# Side-chain swaps in a nanobody directed at a regulator of ribonuclease activity B domain

The target, a regulator of ribonuclease activity B domain-containing protein from Betaproteobacteria, had the sequence: MHRSGDDLTVKRDMDFAFLFPEEGRARAFERKAAAMGYEVDVSWFKEKRAWDVQCTIELVPTHVNVTRIEGELSAVAATEGGRPDGWGCVAQ

The starting binder was a nanobody (VHH), numbered here sequentially along its chain: QVQLVESGGGLVQAGGSLRLSCAASGFDFDRYRMYWYRQAPGKEREWVAAISRRGTRTRYADSVKGRFTISRDNAKNTVYLQMNSLKPEDTAVYYCNVLVHQGGSEFPNYWGQGTQVTVSA

Structure prediction before any mutation:
């Protein structure tokens, strides 16, 4: 991942979002992602009519790191019926 | 459309205080972490503070810890930066920022126009 004007060698907050059909499944994923070391927020996403789970980690936002994390979290989310909803990193 | 509008900047003597505000619209404010950044003349923009969506967790750059406090009022869609014990090196344009979870696979950052803070010796 590359952003104009950013120093991609600096750690920053990265968000990975997942959507779940039911709160219980979102909460199960929340516990698993928290055990993996992520800061996790669960909320109802009214516009998408789904339970939104945001996983945040401070990390250097390289393509390798993003691909690894998205893949790892997506696999865990799938065990609870979740699907990825995108990712991003905060500017430096 | 996402809109962030900073206010509350001004000229203040070293040791003084200012409170910045950032009014937000065009997105579901209480779902998002909010950030303050600043940019001094001739320098790159740097992160200052972050606050969780419910306001329960805050983080600060080392250069401002103990002097600045980030807060939010979700009923007013507003984030604040209380700046105490100001120093000349705090002189900068201050921006609020949000990473909005919308469309596509990569979320965009949004910025306000900024508010100038000038700290005189």
């Amino acid at each position: 991942m590359h952003r104009s004007g950013d120093d991609l060698t600096v750690k920053r907050d990265m968000d990975f979002a997942f959507l779940f059909p039911e709160e219980g499944r979102a909460r199960a994923f929340e516990r698993k992602a928290a055990a993996m070391g992520y800061e996790v927020d669960v909320s109802w996403f009214k516009e998408k009519r789904a339970w939104d789970v945001q996983c945040t980690i401070e990390l250097v936002p390289t393509h390798v790191n993003v691909t690894r994390i998205e893949g790892e979290l997506s696999a865990v989310a799938a065990t609870e019926g979740g699907r990825p909803d995108g990712w991003g990193c905060v500017a430096q | 459309q996402v809109q962030l509008v900073e206010s509350g900047g001004g000229l203040v003597q070293a040791g003084g205080s200012l409170r910045l505000s950032c009014a937000a619209s065009g997105f579901d404010f209480d779902r998002y972490r909010m950030y303050w950044y600043r940019q001094a003349p001739g320098k790159e923009r740097e992160w200052v503070a972050a606050i969780s969506r419910r306001g329960t967790r805050t983080r600060y750059a080392d250069s401002v810890k103990g002097r600045f406090t980030i807060s939010r009022d979700n009923a007013k869609n507003t984030v604040y930066l209380q700046m105490n014990s100001l120093k000349p090196e705090d002189t900068a344009v201050y921006y609020c920022n949000v990473l909005v979870h919308q469309g596509g696979s990569e979320f965009p950052n949004y910025w306000g126009q900024g508010t100038q803070v000038t700290v005189s010796a």

The site lay mainly on the target's β-strands, where acidic residues (Asp13, Asp15, Glu39, Asp41, Asp52, Asp85) accompanied Ala17, Phe45 and the largely nonpolar stretch from Gly86 to Ala91. All structures and binding effects described here came from computation rather than measurement. Each variant was built on the best design so far, termed the template.

## Ser105Gly

Ser105Gly gave what was predicted to be a far better binder. In CDR3, the backbone of Ser105 had hydrogen-bonded to target Trp87, whereas glycine paired with Asp85. Lacking a side chain, glycine may have allowed a loop conformation unfavourable to serine. This variant became the template.

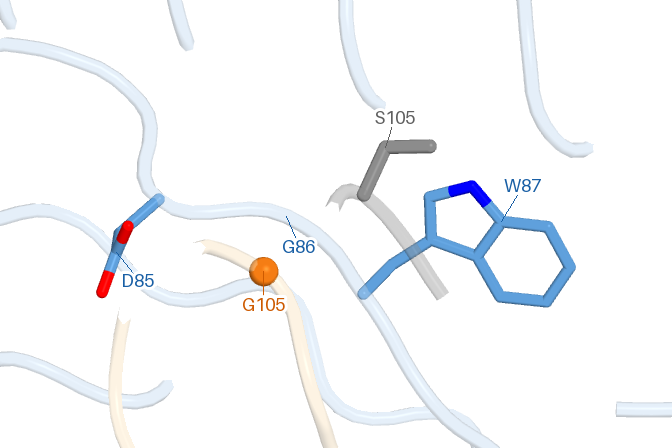
Ser105Gly beside target Asp85 and Trp87, with the old side chain in gray, the new in orange and target residues in blue. Throughout, dashed lines are the polar contacts of just the one model drawn; the text follows the consensus of the predictions, so the two can differ.

## Arg33Ile, Leu99Lys and Gly105Tyr

Computed affinity following Arg33Ile, Leu99Lys and Gly105Tyr turned out far lower. No reliable complex emerged. In the template, CDR1 Arg33 formed salt bridges with target Asp15 and Asp41, and CDR3 Leu99 lay against Asp15 and Gly88 to Val90. Lost charge pairing or a crowded CDR3 could each have contributed.

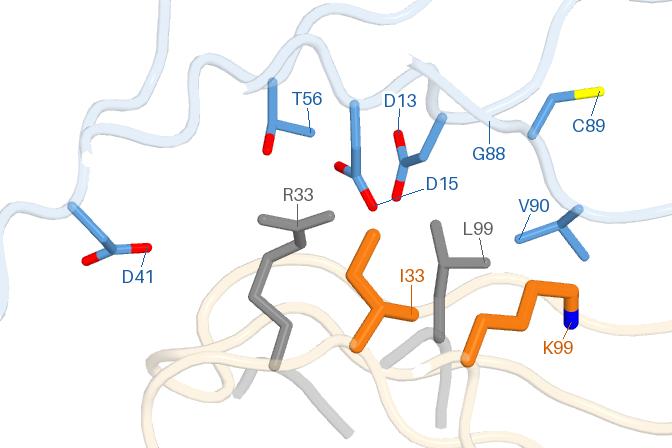
Leu99Lys and Arg33Ile with target Asp15, Asp41 and Cys89.

## Arg33Glu, Tyr35Phe and Phe107Leu

With Arg33Glu, Tyr35Phe and Phe107Leu, the modelled hold on the target loosened greatly. The binder could not be placed with confidence. Glutamate would presumably be repelled by the target's aspartates, phenylalanine lacked the hydroxyl for bonding to target Asp13, and leucine offered less surface to Ala17 and Trp87.

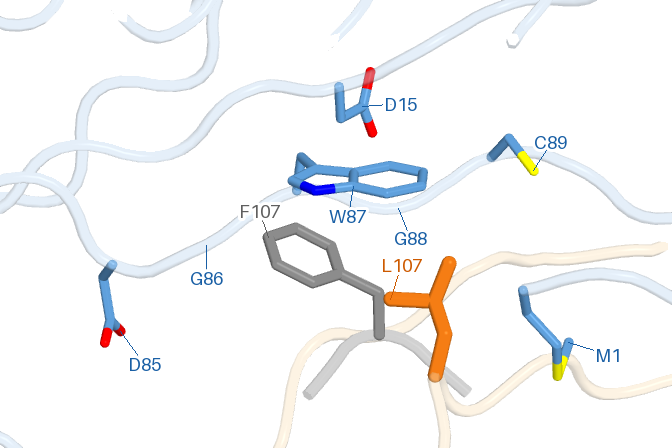
Phe107Leu laid onto the template's pose, near target Asp15, Trp87 and Gly88.

## Leu99Ala, His101Trp and Phe107Trp

In the Leu99Ala, His101Trp and Phe107Trp variant, predicted recognition was much poorer than in the template. Within CDR3, alanine gave up most of the leucine's packing, and the hydrogen bonds from His101 to target Asp52 and Asp85 disappeared. The binder shifted, with Trp101 occupying much of the former Phe107 site, which suggested that the larger rings did not fit the original arrangement.

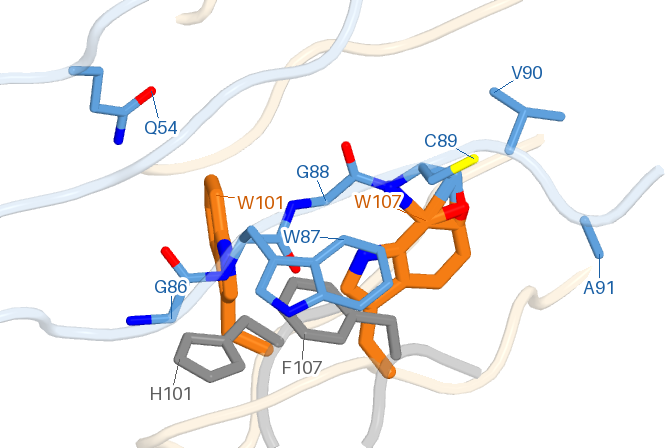
His101Trp and Phe107Trp near target Gln54 and Trp87, with the template laid onto the new pose.

## Arg53Asn, Leu99Asn and Gly104Asp

The variant carrying Arg53Asn, Leu99Asn and Gly104Asp was predicted to bind more tightly than the template. Asn53 in CDR2 gave up a salt bridge to target Asp41 but stayed in contact with it. Asn99 added hydrogen bonds to target Asp15 and the Cys89 backbone, while Asp104 in CDR3 paired with Lys48. Better polar matching was a plausible cause, although no single swap could be credited. All three were carried forward.

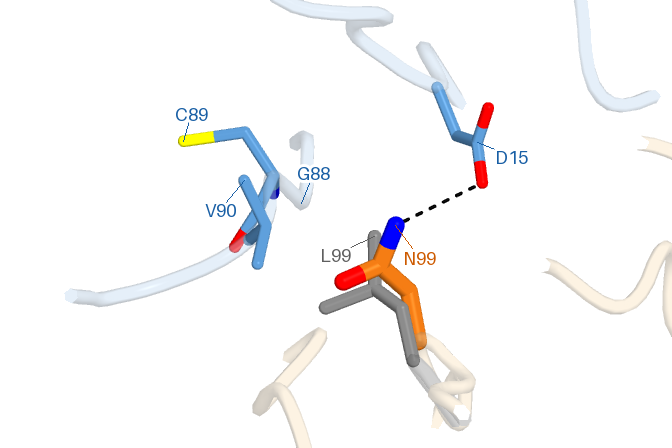
Leu99Asn with target Asp15, Gly88, Cys89 and Val90.

## Tyr32Arg, Asn53Ser and Arg57Ile

The Tyr32Arg, Asn53Ser and Arg57Ile variant looked, in the model, like a long step backward. CDR1 lost the packing of Tyr32 against target Gln54, and CDR2 lost the Arg57 salt bridges to Glu39 and Asp41, although Ser53 still bonded to Asp41. Binder Arg31 also left target Phe45 and Asp52, so the disturbance extended beyond the swapped residues.

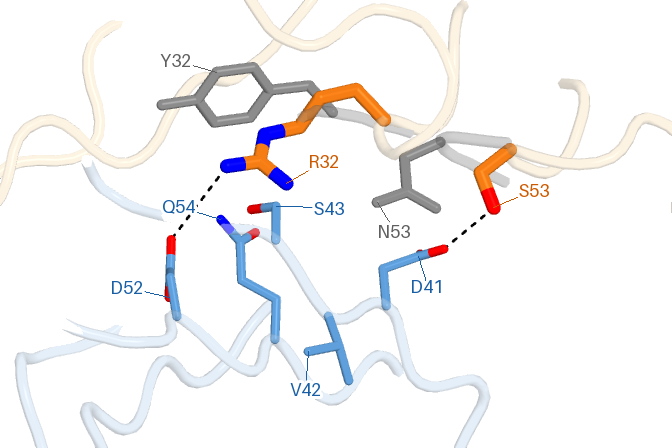
Asn53Ser and Tyr32Arg with target Asp41, Ser43 and Gln54.

## Arg31Pro, Arg33Tyr and Arg59Val

Arg31Pro, Arg33Tyr and Arg59Val produced a far worse predicted binder. No dependable pose was found. In the template, these CDR1 and CDR2 arginines paired with target aspartates: Arg31 with Asp52, Arg33 with Asp13 and Asp41, and Arg59 with Asp13. Removing them together probably stripped away much of the charge complementarity.

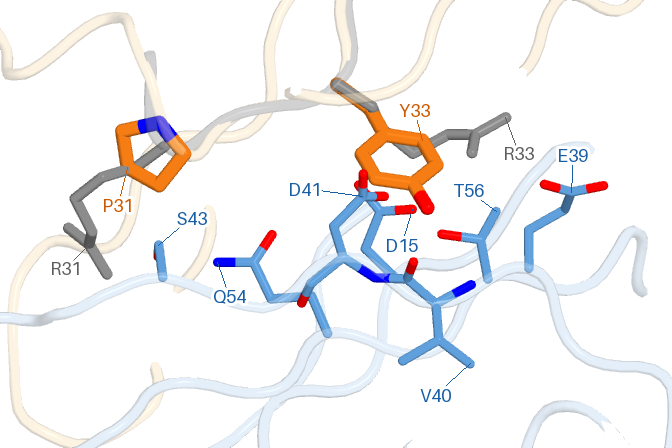
Arg33Tyr and Arg31Pro laid onto the template's pose, near target Asp41, Ser43 and Thr56.

## Arg33Tyr, Ser52Arg and Asn109Tyr

Expected affinity fell steeply after Arg33Tyr, Ser52Arg and Asn109Tyr. The binding geometry was left uncertain. A new arginine at CDR2 position 52, where serine had only grazed target Asp41, apparently could not stand in for Arg33. Tyrosine may also have disrupted the hydrogen bond from CDR3 Asn109 to the target's Ala91 backbone.

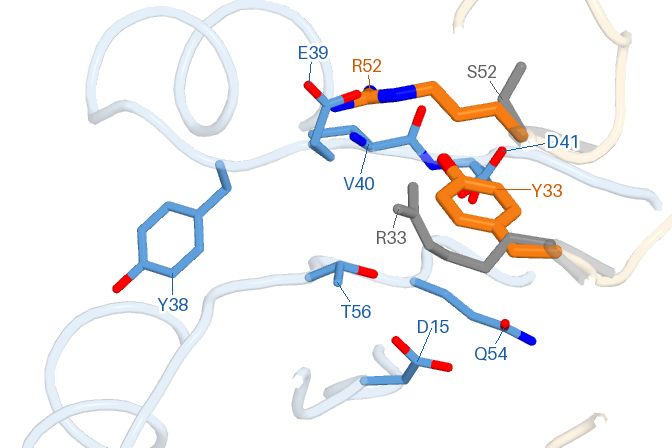
Arg33Tyr and Ser52Arg laid onto the template's pose, near target Glu39, Asp41 and Thr56.

## Tyr35Leu, Arg59Tyr and Phe107Leu

With Tyr35Leu, Arg59Tyr and Phe107Leu, the computed hold slackened markedly. The binder adopted a different pose, in which positions 35 and 59 left target Asp13, Leu35 for Glu47 and Tyr59 for Phe45, Lys48 and Asp85. Leu107 found no stable partner. The new contacts seemingly could not replace the original ones.

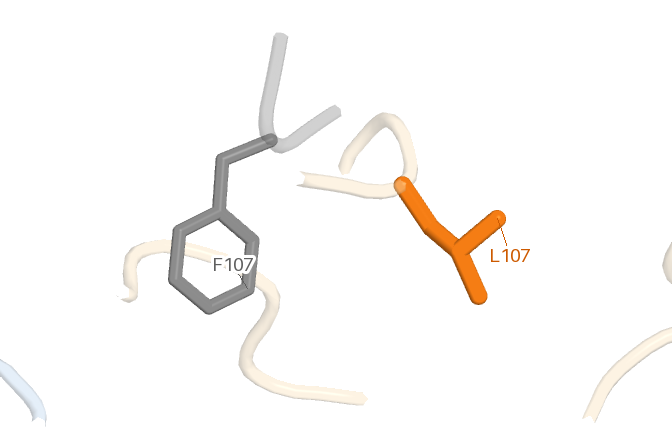
Phe107Leu with the template laid onto the new pose and no target residue near enough to draw.

## Tyr32His

With Tyr32His alone, modelled recognition was much poorer than in the template. Histidine did not maintain the packing against target Gln54, the pose shifted, and binder Arg31, Arg33 and Tyr35 lost polar contacts with Ser43, Asp13 and Asp15, respectively. The larger tyrosine ring therefore appeared to help seat CDR1 as a whole.

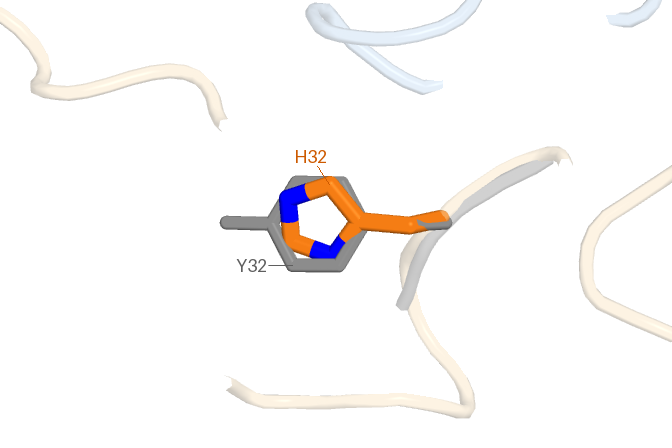
Tyr32His with the template laid onto the new pose and no target residue within drawing range.

## Asn53Arg, Asn99Leu and Gln102Leu

The Asn53Arg, Asn99Leu and Gln102Leu variant was predicted to bind more loosely than the template. Arg53 recovered its salt bridge to target Asp41, but Leu99 forfeited the hydrogen bonds to Asp15 and Cys89, and binder Tyr32 left Gln54. Since CDR3 position 102 remained peripheral, the result suggested that one or both asparagines were useful.

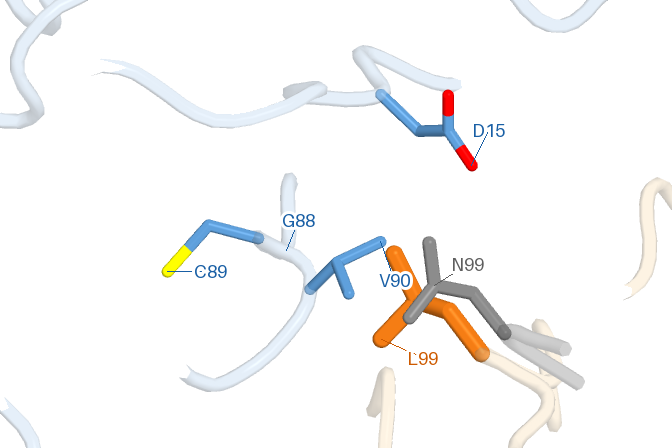
Asn99Leu with target Asp15, Gly88, Cys89 and Val90.

## Arg33Ile

Arg33Ile looked like a major setback in the prediction. No credible complex was obtained. Short, uncharged isoleucine could not reproduce the salt bridges to target Asp13 and Asp41, and this isolated swap pointed to a need for a long cation, consistent with the glutamate and tyrosine variants.

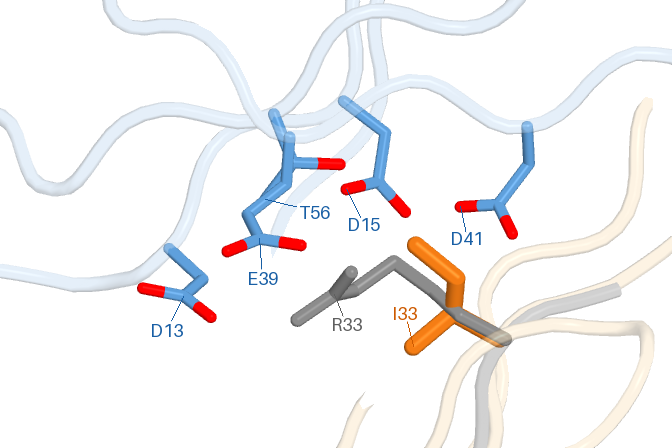
Arg33Ile laid onto the template's pose, near target Asp13, Asp15 and Asp41.

## Arg31Ser, Gly103Ser and Gly105His

Arg31Ser, Gly103Ser and Gly105His yielded what was expected to be a far worse binder. Its placement was unresolved. Ser31 presumably lacked the reach and charge with which arginine had engaged target Ser43, Phe45 and Asp52, while replacing the glycines may have strained CDR3 beside Asp85.

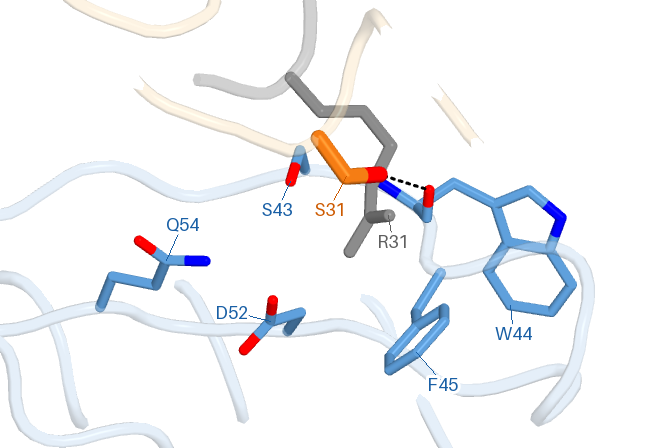
Arg31Ser with target Ser43, Phe45 and Asp52.

## Arg57Tyr

Predicted affinity following Arg57Tyr was essentially unchanged. Tyrosine made no persistent contact, so the salt bridges from this position to target Glu39 and Asp41 appeared dispensable. New hydrogen bonds from binder Arg33 to Thr56 and from Asn99 to the Gly88 backbone may have compensated. The template kept Arg57.

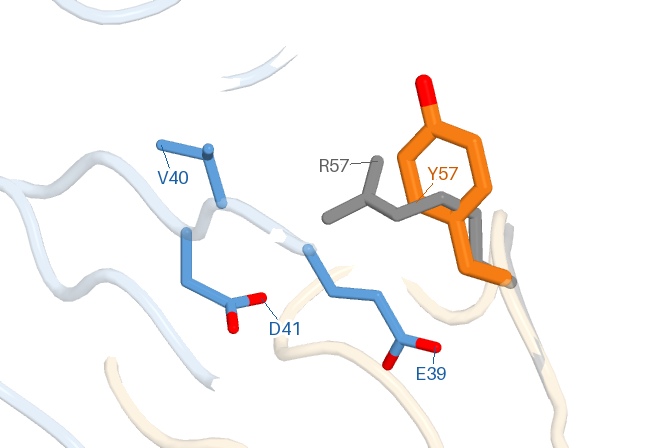
Arg57Tyr with target Glu39, Val40 and Asp41.

## Tyr32His, His101Arg and Glu106Arg

With Tyr32His, His101Arg and Glu106Arg, the modelled hold weakened greatly. Arg101 formed salt bridges with target Asp52 and Asp85, but neither His32 nor CDR3 Arg106 engaged the target steadily. Because Tyr32His had been damaging alone, the arginines could not be judged separately.

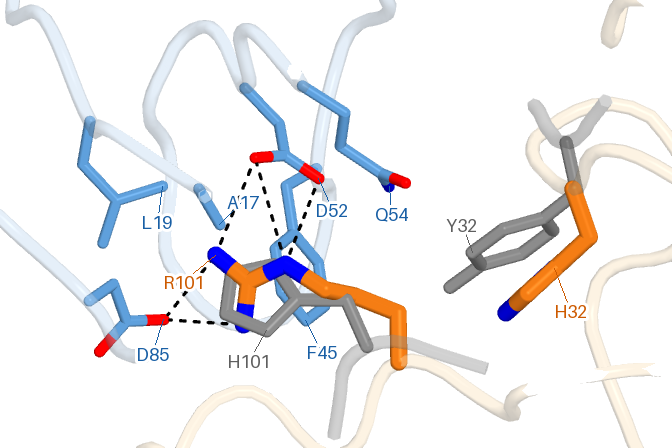
His101Arg and Tyr32His with target Asp52, Gln54 and Asp85.

## Phe107Val

In the Phe107Val variant, computed recognition was far poorer than in the template. The model settled on no trustworthy pose. The phenyl ring had covered target Asp15, Ala17, Gln54, Trp87 and Gly88, a patch that small, branched valine probably could not span. Both leucine variants and the tryptophan variant had also fared badly, though alongside other swaps.

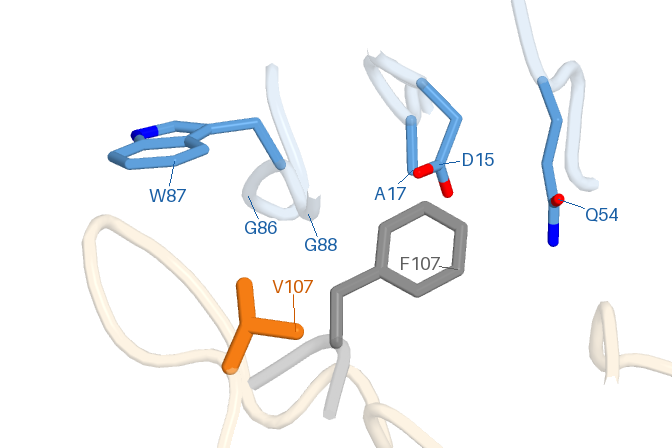
Phe107Val with target Ala17, Trp87 and Gly88.

## Arg31Ser, Asn97Trp and Gly105Asn

The Arg31Ser, Asn97Trp and Gly105Asn variant was predicted to bind much more loosely. No convincing arrangement emerged. Possible causes included the lost Arg31 salt bridge to target Asp52, reduced flexibility at position 105, and added bulk at CDR3 position 97, which had only brushed target Val90.

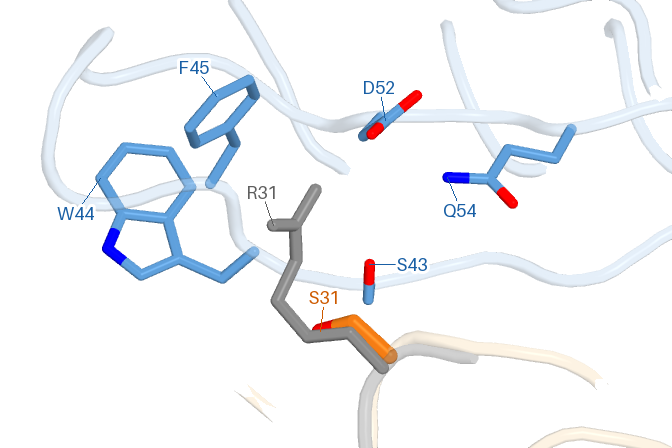
Arg31Ser laid onto the template's pose, near target Ser43, Phe45 and Asp52.

## The resulting design and the preferences of the site

The best design combined Ser105Gly with Arg53Asn, Leu99Asn and Gly104Asp, and was predicted to bind far better than the starting nanobody, through a confidently modelled interface. Its sequence was: QVQLVESGGGLVQAGGSLRLSCAASGFDFDRYRMYWYRQAPGKEREWVAAISNRGTRTRYADSVKGRFTISRDNAKNTVYLQMNSLKPEDTAVYYCNVNVHQGDGEFPNYWGQGTQVTVSA

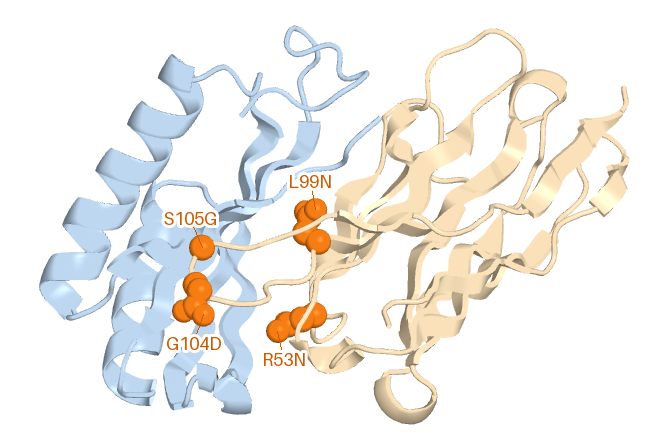
The final complex, with the target in pale blue, the binder in pale orange and side chains differing from the start as orange spheres.

The predictions favoured an interface carried by CDR1 and CDR3. Single swaps gave the clearest support for four binder residues: a long, cationic Arg33 among the target's aspartates, an aromatic Tyr32 against Gln54, a flat Phe107 across Ala17, Trp87 and Gly88, and a flexible Gly105 beside Asp85.

Combined swaps supported, less directly, a positive Arg31, hydrogen-bonding Tyr35 and His101, compact amides at positions 53 and 99, and an acidic Asp104 facing target Lys48. The predictions argued against removing the charge at position 33, shrinking the aromatic residues at 32 and 107, or restoring a side chain at 105. Not every salt bridge mattered equally, since Arg57 could be exchanged for tyrosine at little computed cost.